The target is a DRBM domain-containing protein from Trametes.

Target sequence: MPRYLVELNNYLQKQGQSSALGWTESQTGAGNNILWTMTCKLNGEVMGSATAHQKGAAKEEAARQTLVTLGLLAEGGSAQ

Starting antibody Fv, numbered sequentially along each chain: VH: EVQLVQSGAEVKKPGASVKVSCKASGYIIILFWMYWVRQAPGQGLEWIGEILLGYDKINFNEKFKSRATLTVDTSTSTAYLELSSLRSEDTAVYYCARNGPADYWGQGTLVTVSS VL: DIQMTQSPSSLSASVGDRVTITCKASQNINKYLAWFQQKPGKAPKGLIRSASTLQSGVPSRFSGSGSGTDFTLTISSLQPEDFATYYCQQTYSFPWTFGQGTKVEIK

This is the structural model for those sequences.
Amino acid sequence: MPRYLVELNNYLQKQGQSSALGWTESQTGAGNNILWTMTCKLNGEVMGSATAHQKGAAKEEAARQTLVTLGLLAEGGSAQ
Amino acid sequence: EVQLVQSGAEVKKPGASVKVSCKASGYIIILFWMYWVRQAPGQGLEWIGEILLGYDKINFNEKFKSRATLTVDTSTSTAYLELSSLRSEDTAVYYCARNGPADYWGQGTLVTVSS
Amino acid sequence: DIQMTQSPSSLSASVGDRVTITCKASQNINKYLAWFQQKPGKAPKGLIRSASTLQSGVPSRFSGSGSGTDFTLTISSLQPEDFATYYCQQTYSFPWTFGQGTKVEIK
Repeated sequence: MPRYLVELNNYLQKQGQSSALGWTESQTGAGNNILWTMTCKLNGEVMGSATAHQKGAAKEEAARQTLVTLGLLAEGGSAQ
Repeated sequence: EVQLVQSGAEVKKPGASVKVSCKASGYIIILFWMYWVRQAPGQGLEWIGEILLGYDKINFNEKFKSRATLTVDTSTSTAYLELSSLRSEDTAVYYCARNGPADYWGQGTLVTVSS
Repeated sequence: DIQMTQSPSSLSASVGDRVTITCKASQNINKYLAWFQQKPGKAPKGLIRSASTLQSGVPSRFSGSGSGTDFTLTISSLQPEDFATYYCQQTYSFPWTFGQGTKVEIK
């Protein structure tokens, strides 16, 4: 289950700020060796960025980093 | 570009209140923690408290909790610190700051409390 | 309250020197330690969070290390713009307390 992305979306939706959320994606490699980099932005400010073999996994980790950057999640994955 | 611009210097008598403003631009104020720190002349830094309006959370240094009020006005993108029952030891520069991927601070507001 | 004690309280150094500042917490704060730089008449500037994570735009000559109770800020090659007062801050438990500061001066 995409825990962190759901939590980030819920937070933004509660504040009427869903439109502030932006994503950029890039990839490197070819064939079975593609790596996806997903970068989360709020109003154009980079909040988190992660690379993984699957786009969804990269997006989930970038969302986790974004929650940490916002102070909604402690580093290491525990809420504070 | 993210900016925090604070209100001007204030001179107050003991027992009065002061309300310091911190106008944010370049980001969405409701989404980020805003914290307040003060620095007495020639002294170090003291954390007062912090507010995240988006989660309805306010945390205070217990030392200030009975006298301090933190608010955010989203329509003007402005955070406020109000400190009541002022004493001479409250004389300090008061700073607002946003925590995030980069650290942004207001320019500071000198509050002088003298009889 | 968690007390943060910095050492030294001041030091004199030359451009190019390696400078080390320490910060000791009165109890275990894991890695929840930040470092700030402040120049006279200016607001503080965040350098490092979570003991060792460099803030965006901070030169790579700054580094932080430590966990638990003992933490270090290192400036690998001191530059003219680095003469300032440095503060540590714990963000483990309320209230977020600062060290008393370390003034780095020109020798």

All structures and binding effects described here are computed predictions, and none has been measured.

The first design puts threonine in place of heavy-chain Ile28 and phenylalanine in place of heavy-chain Leu31, both in CDR-H1. Ile28 packs against target Gln17 and Asn43, while Leu31 rests on target Tyr11, Leu12, Gln15 and Gln17 and hydrogen-bonds to Tyr11 through its backbone. When these edits enter the reference (the best design so far), predicted binding declines sharply. No reliable pose emerges. A rigid ring may fit poorly in the leucine's helical niche, though either edit could be responsible.

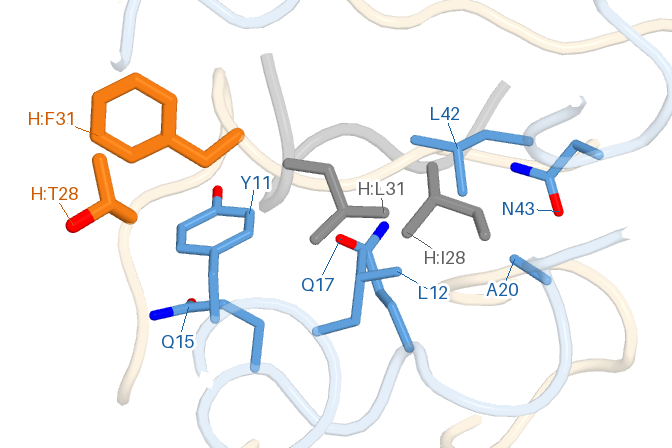
Phenylalanine in place of heavy-chain Leu31 and threonine in place of Ile28 near target Tyr11, Leu12, Gln15, Gln17 and Asn43, with old side chains gray, new ones orange and target residues blue. Only one of the repeated predictions is pictured each time, with dashes for its possible hydrogen bonds; the description keeps to bonds found in a majority of the models.

The second design has tyrosine in place of light-chain Ser50, a CDR-L2 residue that hydrogen-bonds to target Glu75. Under this edit, predicted binding is essentially unaffected, and the reference stands. The tyrosine packs against Glu75 instead, perhaps trading one modest contact for another. Elsewhere, heavy-chain Pro101 loses its packing on target Glu45, Met47 and Thr69, and heavy-chain Asp103 approaches the like-charged Glu45, with little net effect.

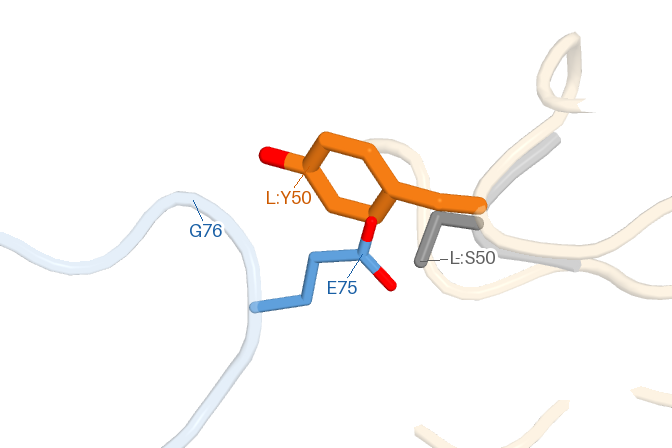
Tyrosine in place of light-chain Ser50, with target Glu75 and Gly76.

Next, tyrosine goes in place of both heavy-chain Ile28, which lies against target Gln17 and Asn43, and heavy-chain Leu52, a CDR-H2 residue that grazes target Tyr11 and Leu72. The double-tyrosine variant is predicted to bind far worse. It has no dependable placement on the target, possibly because one or both sites lack room for an aromatic ring.

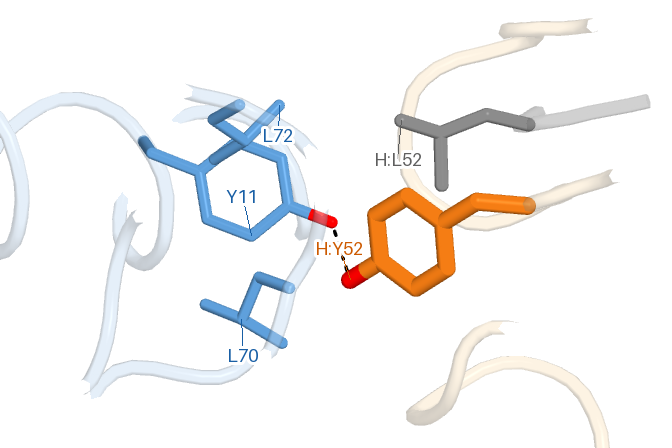
Tyrosine in place of heavy-chain Leu52, with target Tyr11, Leu70 and Leu72.

The fourth design combines isoleucine in place of heavy-chain Tyr55 with leucine in place of light-chain Arg49. Tyr55, in CDR-H2, packs on target Tyr11 and Leu72, and the framework residue Arg49 forms a salt bridge with target Glu75. As long as this pair is included, the binder is expected to fall far short of the reference. The model settles on no convincing complex. Leucine cannot pair with a carboxylate and isoleucine has less reach than tyrosine, but the two effects cannot be separated.

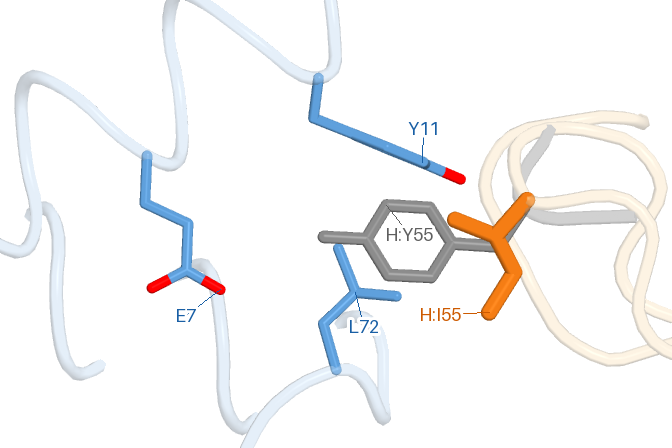
Isoleucine in place of heavy-chain Tyr55, overlaid on the earlier pose beside target Glu7, Tyr11 and Leu72.

Another design puts methionine in place of heavy-chain Leu52, at the fringe of target Tyr11 and Leu72, and alanine in place of heavy-chain Gly100, a CDR-H3 residue that brushes target Thr69. Adding these edits should make binding much weaker. The pose becomes uncertain, which such faint original contacts do not explain. Either residue may help to shape its own loop.

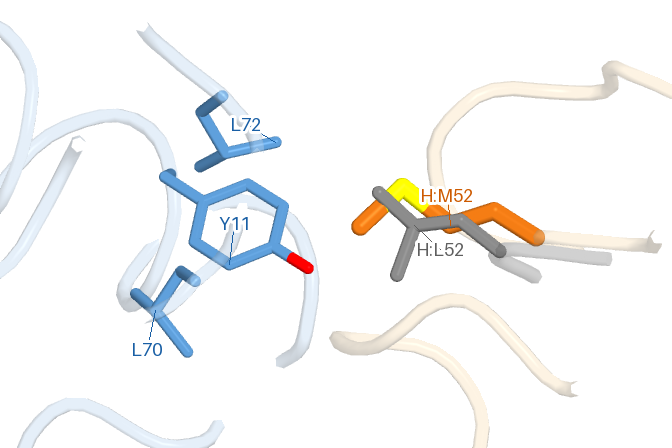
Methionine in place of heavy-chain Leu52, overlaid on the earlier pose beside target Tyr11, Leu70 and Leu72.

The sixth design has lysine in place of heavy-chain Tyr55, which packs on target Tyr11 and Leu72, and tyrosine in place of light-chain Phe94, a CDR-L3 residue without a stable target contact. When the two are introduced, predicted binding improves, and this design becomes the reference. Lys55 keeps the same packing partners, Tyr94 still makes no steady contact, and light-chain Tyr32 now packs on target Glu75. Lysine's long aliphatic stem may substitute for the ring while bringing positive charge near target Glu7, although neither edit can be credited alone.

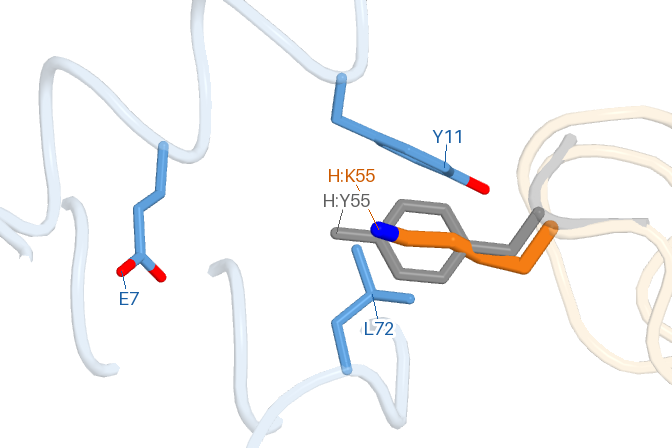
Lysine in place of heavy-chain Tyr55, with target Glu7, Tyr11 and Leu72.

With Lys55 and Tyr94 carried forward, the next edit is aspartate in place of heavy-chain Asn99, which lightly touches target Thr69 from CDR-H3. Under this edit, predicted binding is far worse. The pose shifts, and Asp99 holds no lasting contact with the target. Because the two side chains are similar in size, charge is the likely cause: this loop faces target Glu45 and may tolerate another carboxylate poorly.

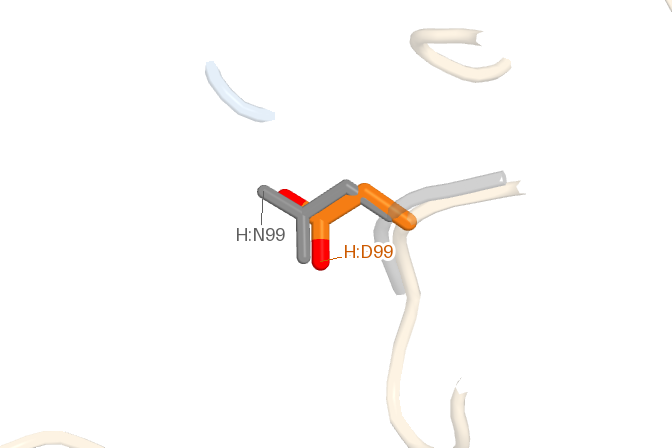
Aspartate in place of heavy-chain Asn99, with no target residue close enough to be drawn.

The eighth design has proline in place of heavy-chain Arg98, the CDR-H3 residue that forms a salt bridge with target Glu45 on a strand. The proline variant is predicted to bind far worse. No trustworthy pose remains. This single edit shows that the position matters, probably through its charge pairing, although proline may also distort the base of the loop.

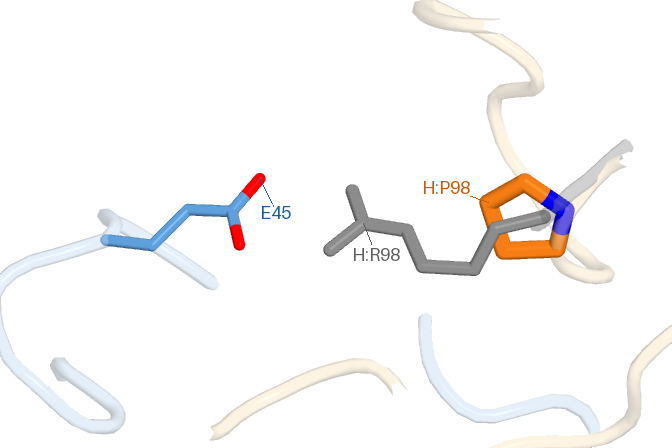
Proline in place of heavy-chain Arg98, overlaid on the earlier pose beside target Glu45.

The ninth design places tryptophan at heavy-chain position 52, where leucine only skims target Tyr11 and Leu72. As long as this edit is included, the binder is expected to underperform the reference by a wide margin. It cannot be placed with confidence. The indole may crowd the target or neighbouring binder residues, and since the designs with tyrosine and methionine here also fare badly, the site may favor leucine's particular shape.

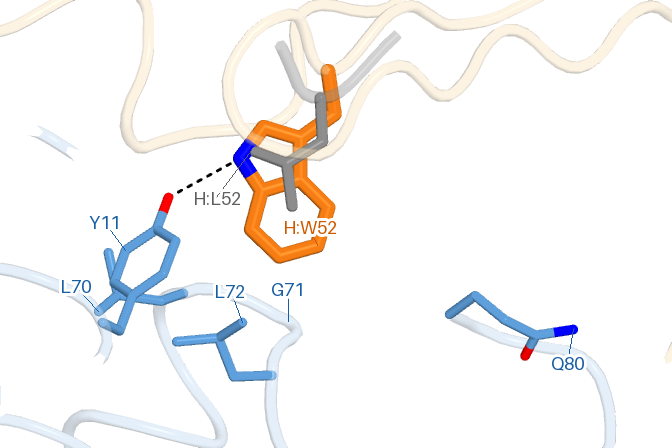
Tryptophan in place of heavy-chain Leu52, with target Tyr11, Leu70, Gly71 and Leu72.

The tenth design has lysine in place of light-chain Tyr32, a CDR-L1 residue that packs on target Glu75 and hydrogen-bonds to its backbone. Adding this edit should make binding tighter, and the design becomes the reference. Lys32 gives up those contacts and merely grazes target Gln80, so direct contacts do not explain the gain. Longer-range attraction to the acidic Glu75 is one possibility.

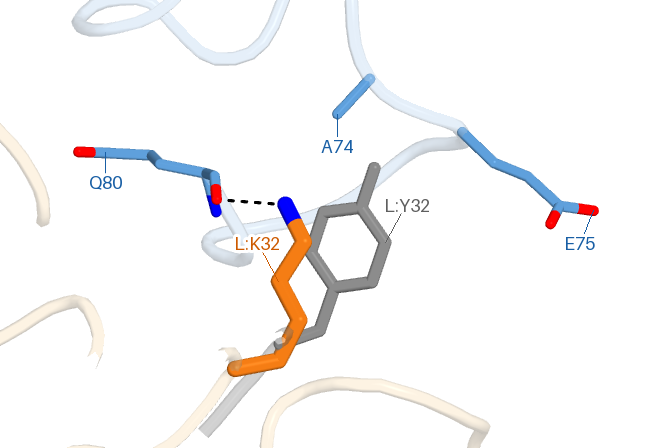
Lysine in place of light-chain Tyr32, with target Ala74, Glu75 and Gln80.

With Lys32 also retained, the next design puts glutamine in place of heavy-chain Ile30 and glutamate in place of heavy-chain Tyr104. Ile30 packs on target Gln15 from CDR-H1, and Tyr104 sits at the margin of target Glu45 in CDR-H3. When both edits are introduced, predicted binding declines steeply. No well-defined complex results. Repulsion between the new glutamate and Glu45 would echo the result with Asp99, but lost nonpolar packing at position 30 could contribute too.

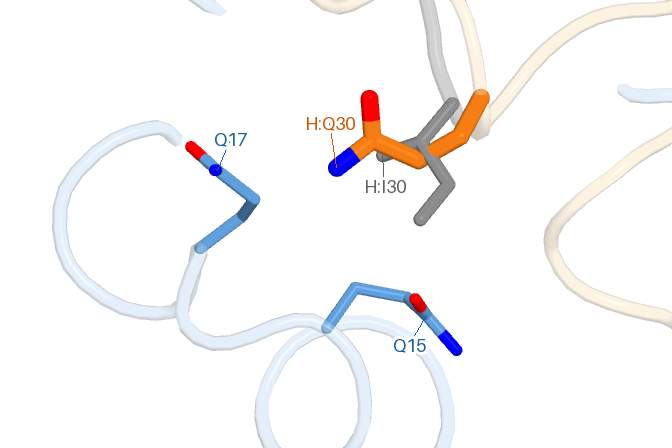
Glutamine in place of heavy-chain Ile30, overlaid on the earlier pose beside target Gln15 and Gln17.

The twelfth design pairs phenylalanine in place of heavy-chain Leu31 with aspartate in place of heavy-chain Gly54. Leu31 nestles among target Tyr11, Leu12, Gln15 and Gln17, with a backbone hydrogen bond to Tyr11, and the Gly54 backbone in CDR-H2 bonds to target Gln15. Under these edits, predicted binding is much worse. The pose is again unresolved. Phe31 has now fared badly with different companion edits, which casts suspicion on it without isolating it, and aspartate could also disturb the close backbone approach that glycine allows.

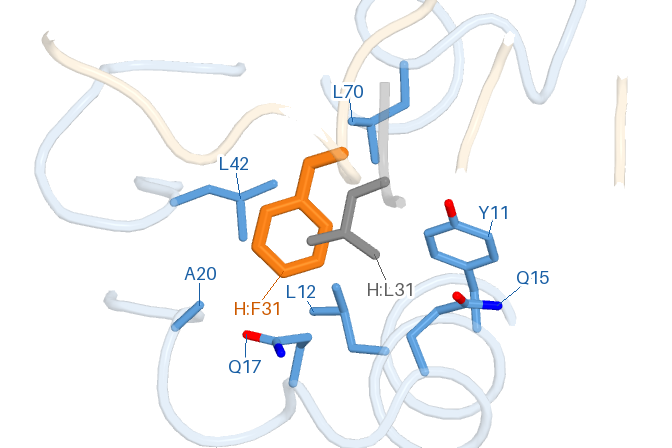
Phenylalanine in place of heavy-chain Leu31, with target Tyr11, Leu12, Gln15 and Gln17.

Next come leucine in place of heavy-chain Arg98, the salt-bridge partner of target Glu45, and serine in place of light-chain Thr91, which has no persistent target contact in CDR-L3. This variant is predicted to bind far worse. It yields no credible pose. Leucine lacks proline's backbone constraint but equally removes the charge, so the lost salt bridge is a plausible common cause, though a contribution from Ser91 cannot be excluded.

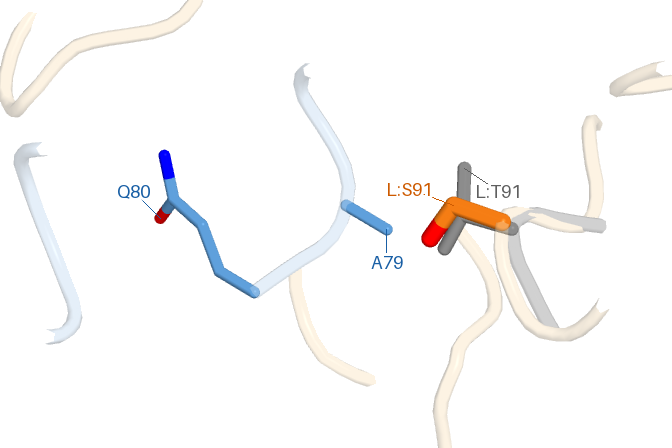
Serine in place of light-chain Thr91, overlaid on the earlier pose beside target Ala79 and Gln80.

The fourteenth design has isoleucine in place of heavy-chain Gly100, which makes glancing contact with target Thr69. As long as this edit is included, the binder is expected to track the reference closely, and the edit is not kept. The pose shifts and Ile100 finds no steady partner. Heavy-chain Pro101 leaves target Glu45, Met47 and Thr69, heavy-chain Asp103 nears Glu45, and light-chain Ser50 regains its hydrogen bond to target Glu75. Glycine thus appears dispensable, which points tentatively to Met52 in the earlier pairing with Ala100.

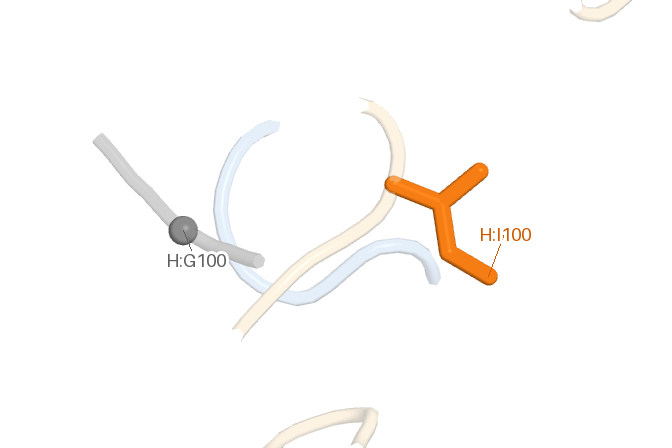
Isoleucine in place of heavy-chain Gly100, with the old binder overlaid on the new pose and no target residue close enough to be drawn.

The following design puts aspartate in place of heavy-chain Phe32, which packs on target Met47 and Leu70 from CDR-H1, and glutamine in place of light-chain Ser50, which has no steady contact in the current reference. Adding these edits should make binding far weaker. The binder has no clear position on the target. Since position 50 earlier accepted tyrosine, the likelier cause is the exchange of a ring for a carboxylate against a hydrophobic patch, though the edits are not tested apart.

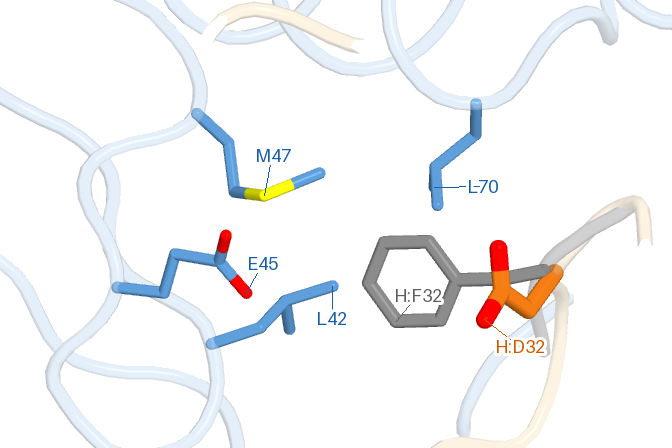
Aspartate in place of heavy-chain Phe32, overlaid on the earlier pose beside target Leu42, Glu45, Met47 and Leu70.

The sixteenth design has arginine in place of heavy-chain Trp33, a CDR-H1 residue that hydrogen-bonds to the backbone of target Gly71 in a loop. When this edit is introduced, predicted binding declines, and the reference stands. Arg33 preserves the bond, while heavy-chain Pro101 and Asp103 and light-chain Ser50 change contacts just as they do with Ile100. Those changes accompanied little net effect there, so the cost here may come from losing the rigid indole.

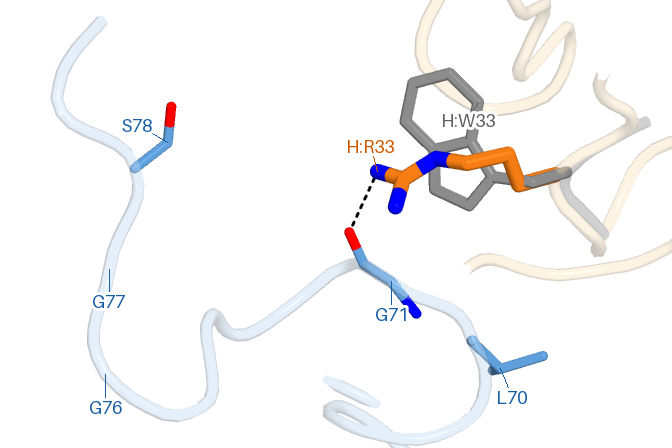
Arginine in place of heavy-chain Trp33, with target Leu70, Gly71 and Gly76.

The seventeenth design combines serine in place of heavy-chain Ile28, which packs on target Gln17 and Asn43, with arginine in place of heavy-chain Asn99, which has no steady contact in this reference. Under these edits, predicted binding is better, and both are kept. Ser28 hydrogen-bonds to Gln17 and Asn43 and still packs on Gln17, while Arg99 just brushes target Thr69. A small hydroxyl plausibly suits these amides; the similar threonine was tried only alongside Phe31, which may have masked any benefit. Arg99 may also help by adding positive charge to the loop facing target Glu45, so the credit cannot be divided.

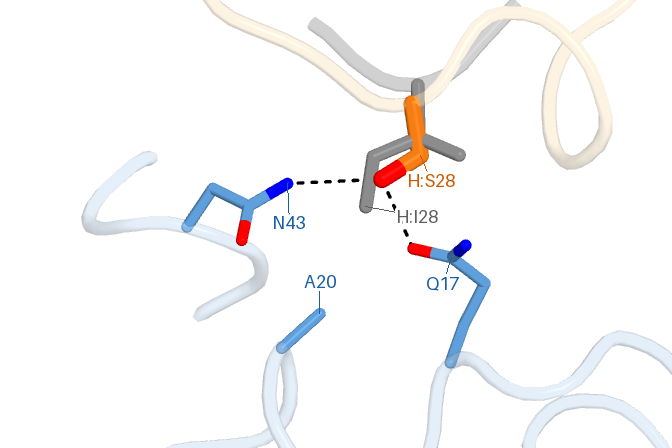
Serine in place of heavy-chain Ile28, with target Gln17, Ala20 and Asn43.

This design is the best overall, with a confidently modelled interface and far better predicted binding than the start. It carries heavy-chain Ser28, Lys55 and Arg99 and light-chain Lys32 and Tyr94.

Final sequence: VH: EVQLVQSGAEVKKPGASVKVSCKASGYSIILFWMYWVRQAPGQGLEWIGEILLGKDKINFNEKFKSRATLTVDTSTSTAYLELSSLRSEDTAVYYCARRGPADYWGQGTLVTVSS VL: DIQMTQSPSSLSASVGDRVTITCKASQNINKKLAWFQQKPGKAPKGLIRSASTLQSGVPSRFSGSGSGTDFTLTISSLQPEDFATYYCQQTYSYPWTFGQGTKVEIK

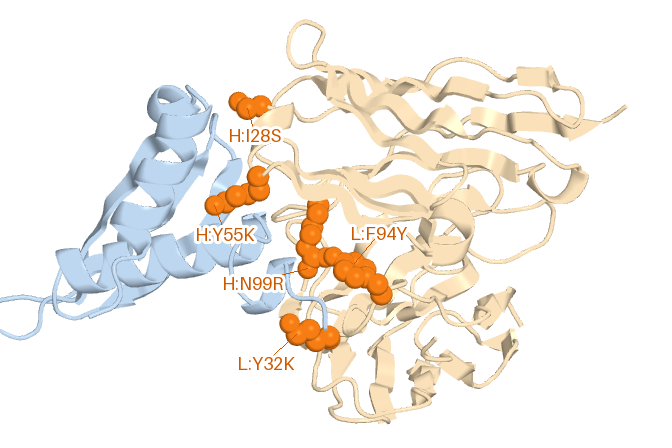
The whole final complex, with the target pale blue, the binder pale orange and side chains that differ from the start as orange spheres.

Against this target, the predictions favor an interface carried mainly by the heavy chain. Leu31 and Ile30 supply aliphatic packing on the target's helical surface from Tyr11 to Gln17, supported by backbone hydrogen bonds from heavy-chain Leu31 and Gly54. Heavy-chain Phe32 covers the hydrophobic patch of target Leu42, Met47 and Leu70, and Trp33 presents a rigid hydrogen-bond donor to target Gly71. The best design also has a small polar side chain at heavy-chain position 28, facing target Gln17 and Asn43, and a long one at position 55, against target Tyr11 and Leu72.

The predictions further favor keeping heavy-chain Arg98 paired with target Glu45. Every improvement adds a lysine or arginine, although only light-chain Lys32 is tested alone, and heavy-chain Arg33 shows that positive charge does not help everywhere. Light-chain position 50 and heavy-chain position 100 appear more permissive. The clearest things to avoid are added negative charge in CDR-H3, loss of Arg98 or Trp33, and a bulky ring at heavy-chain position 52. Paired edits also argue, less firmly, against a ring at heavy-chain position 31 or a carboxylate at heavy-chain position 32.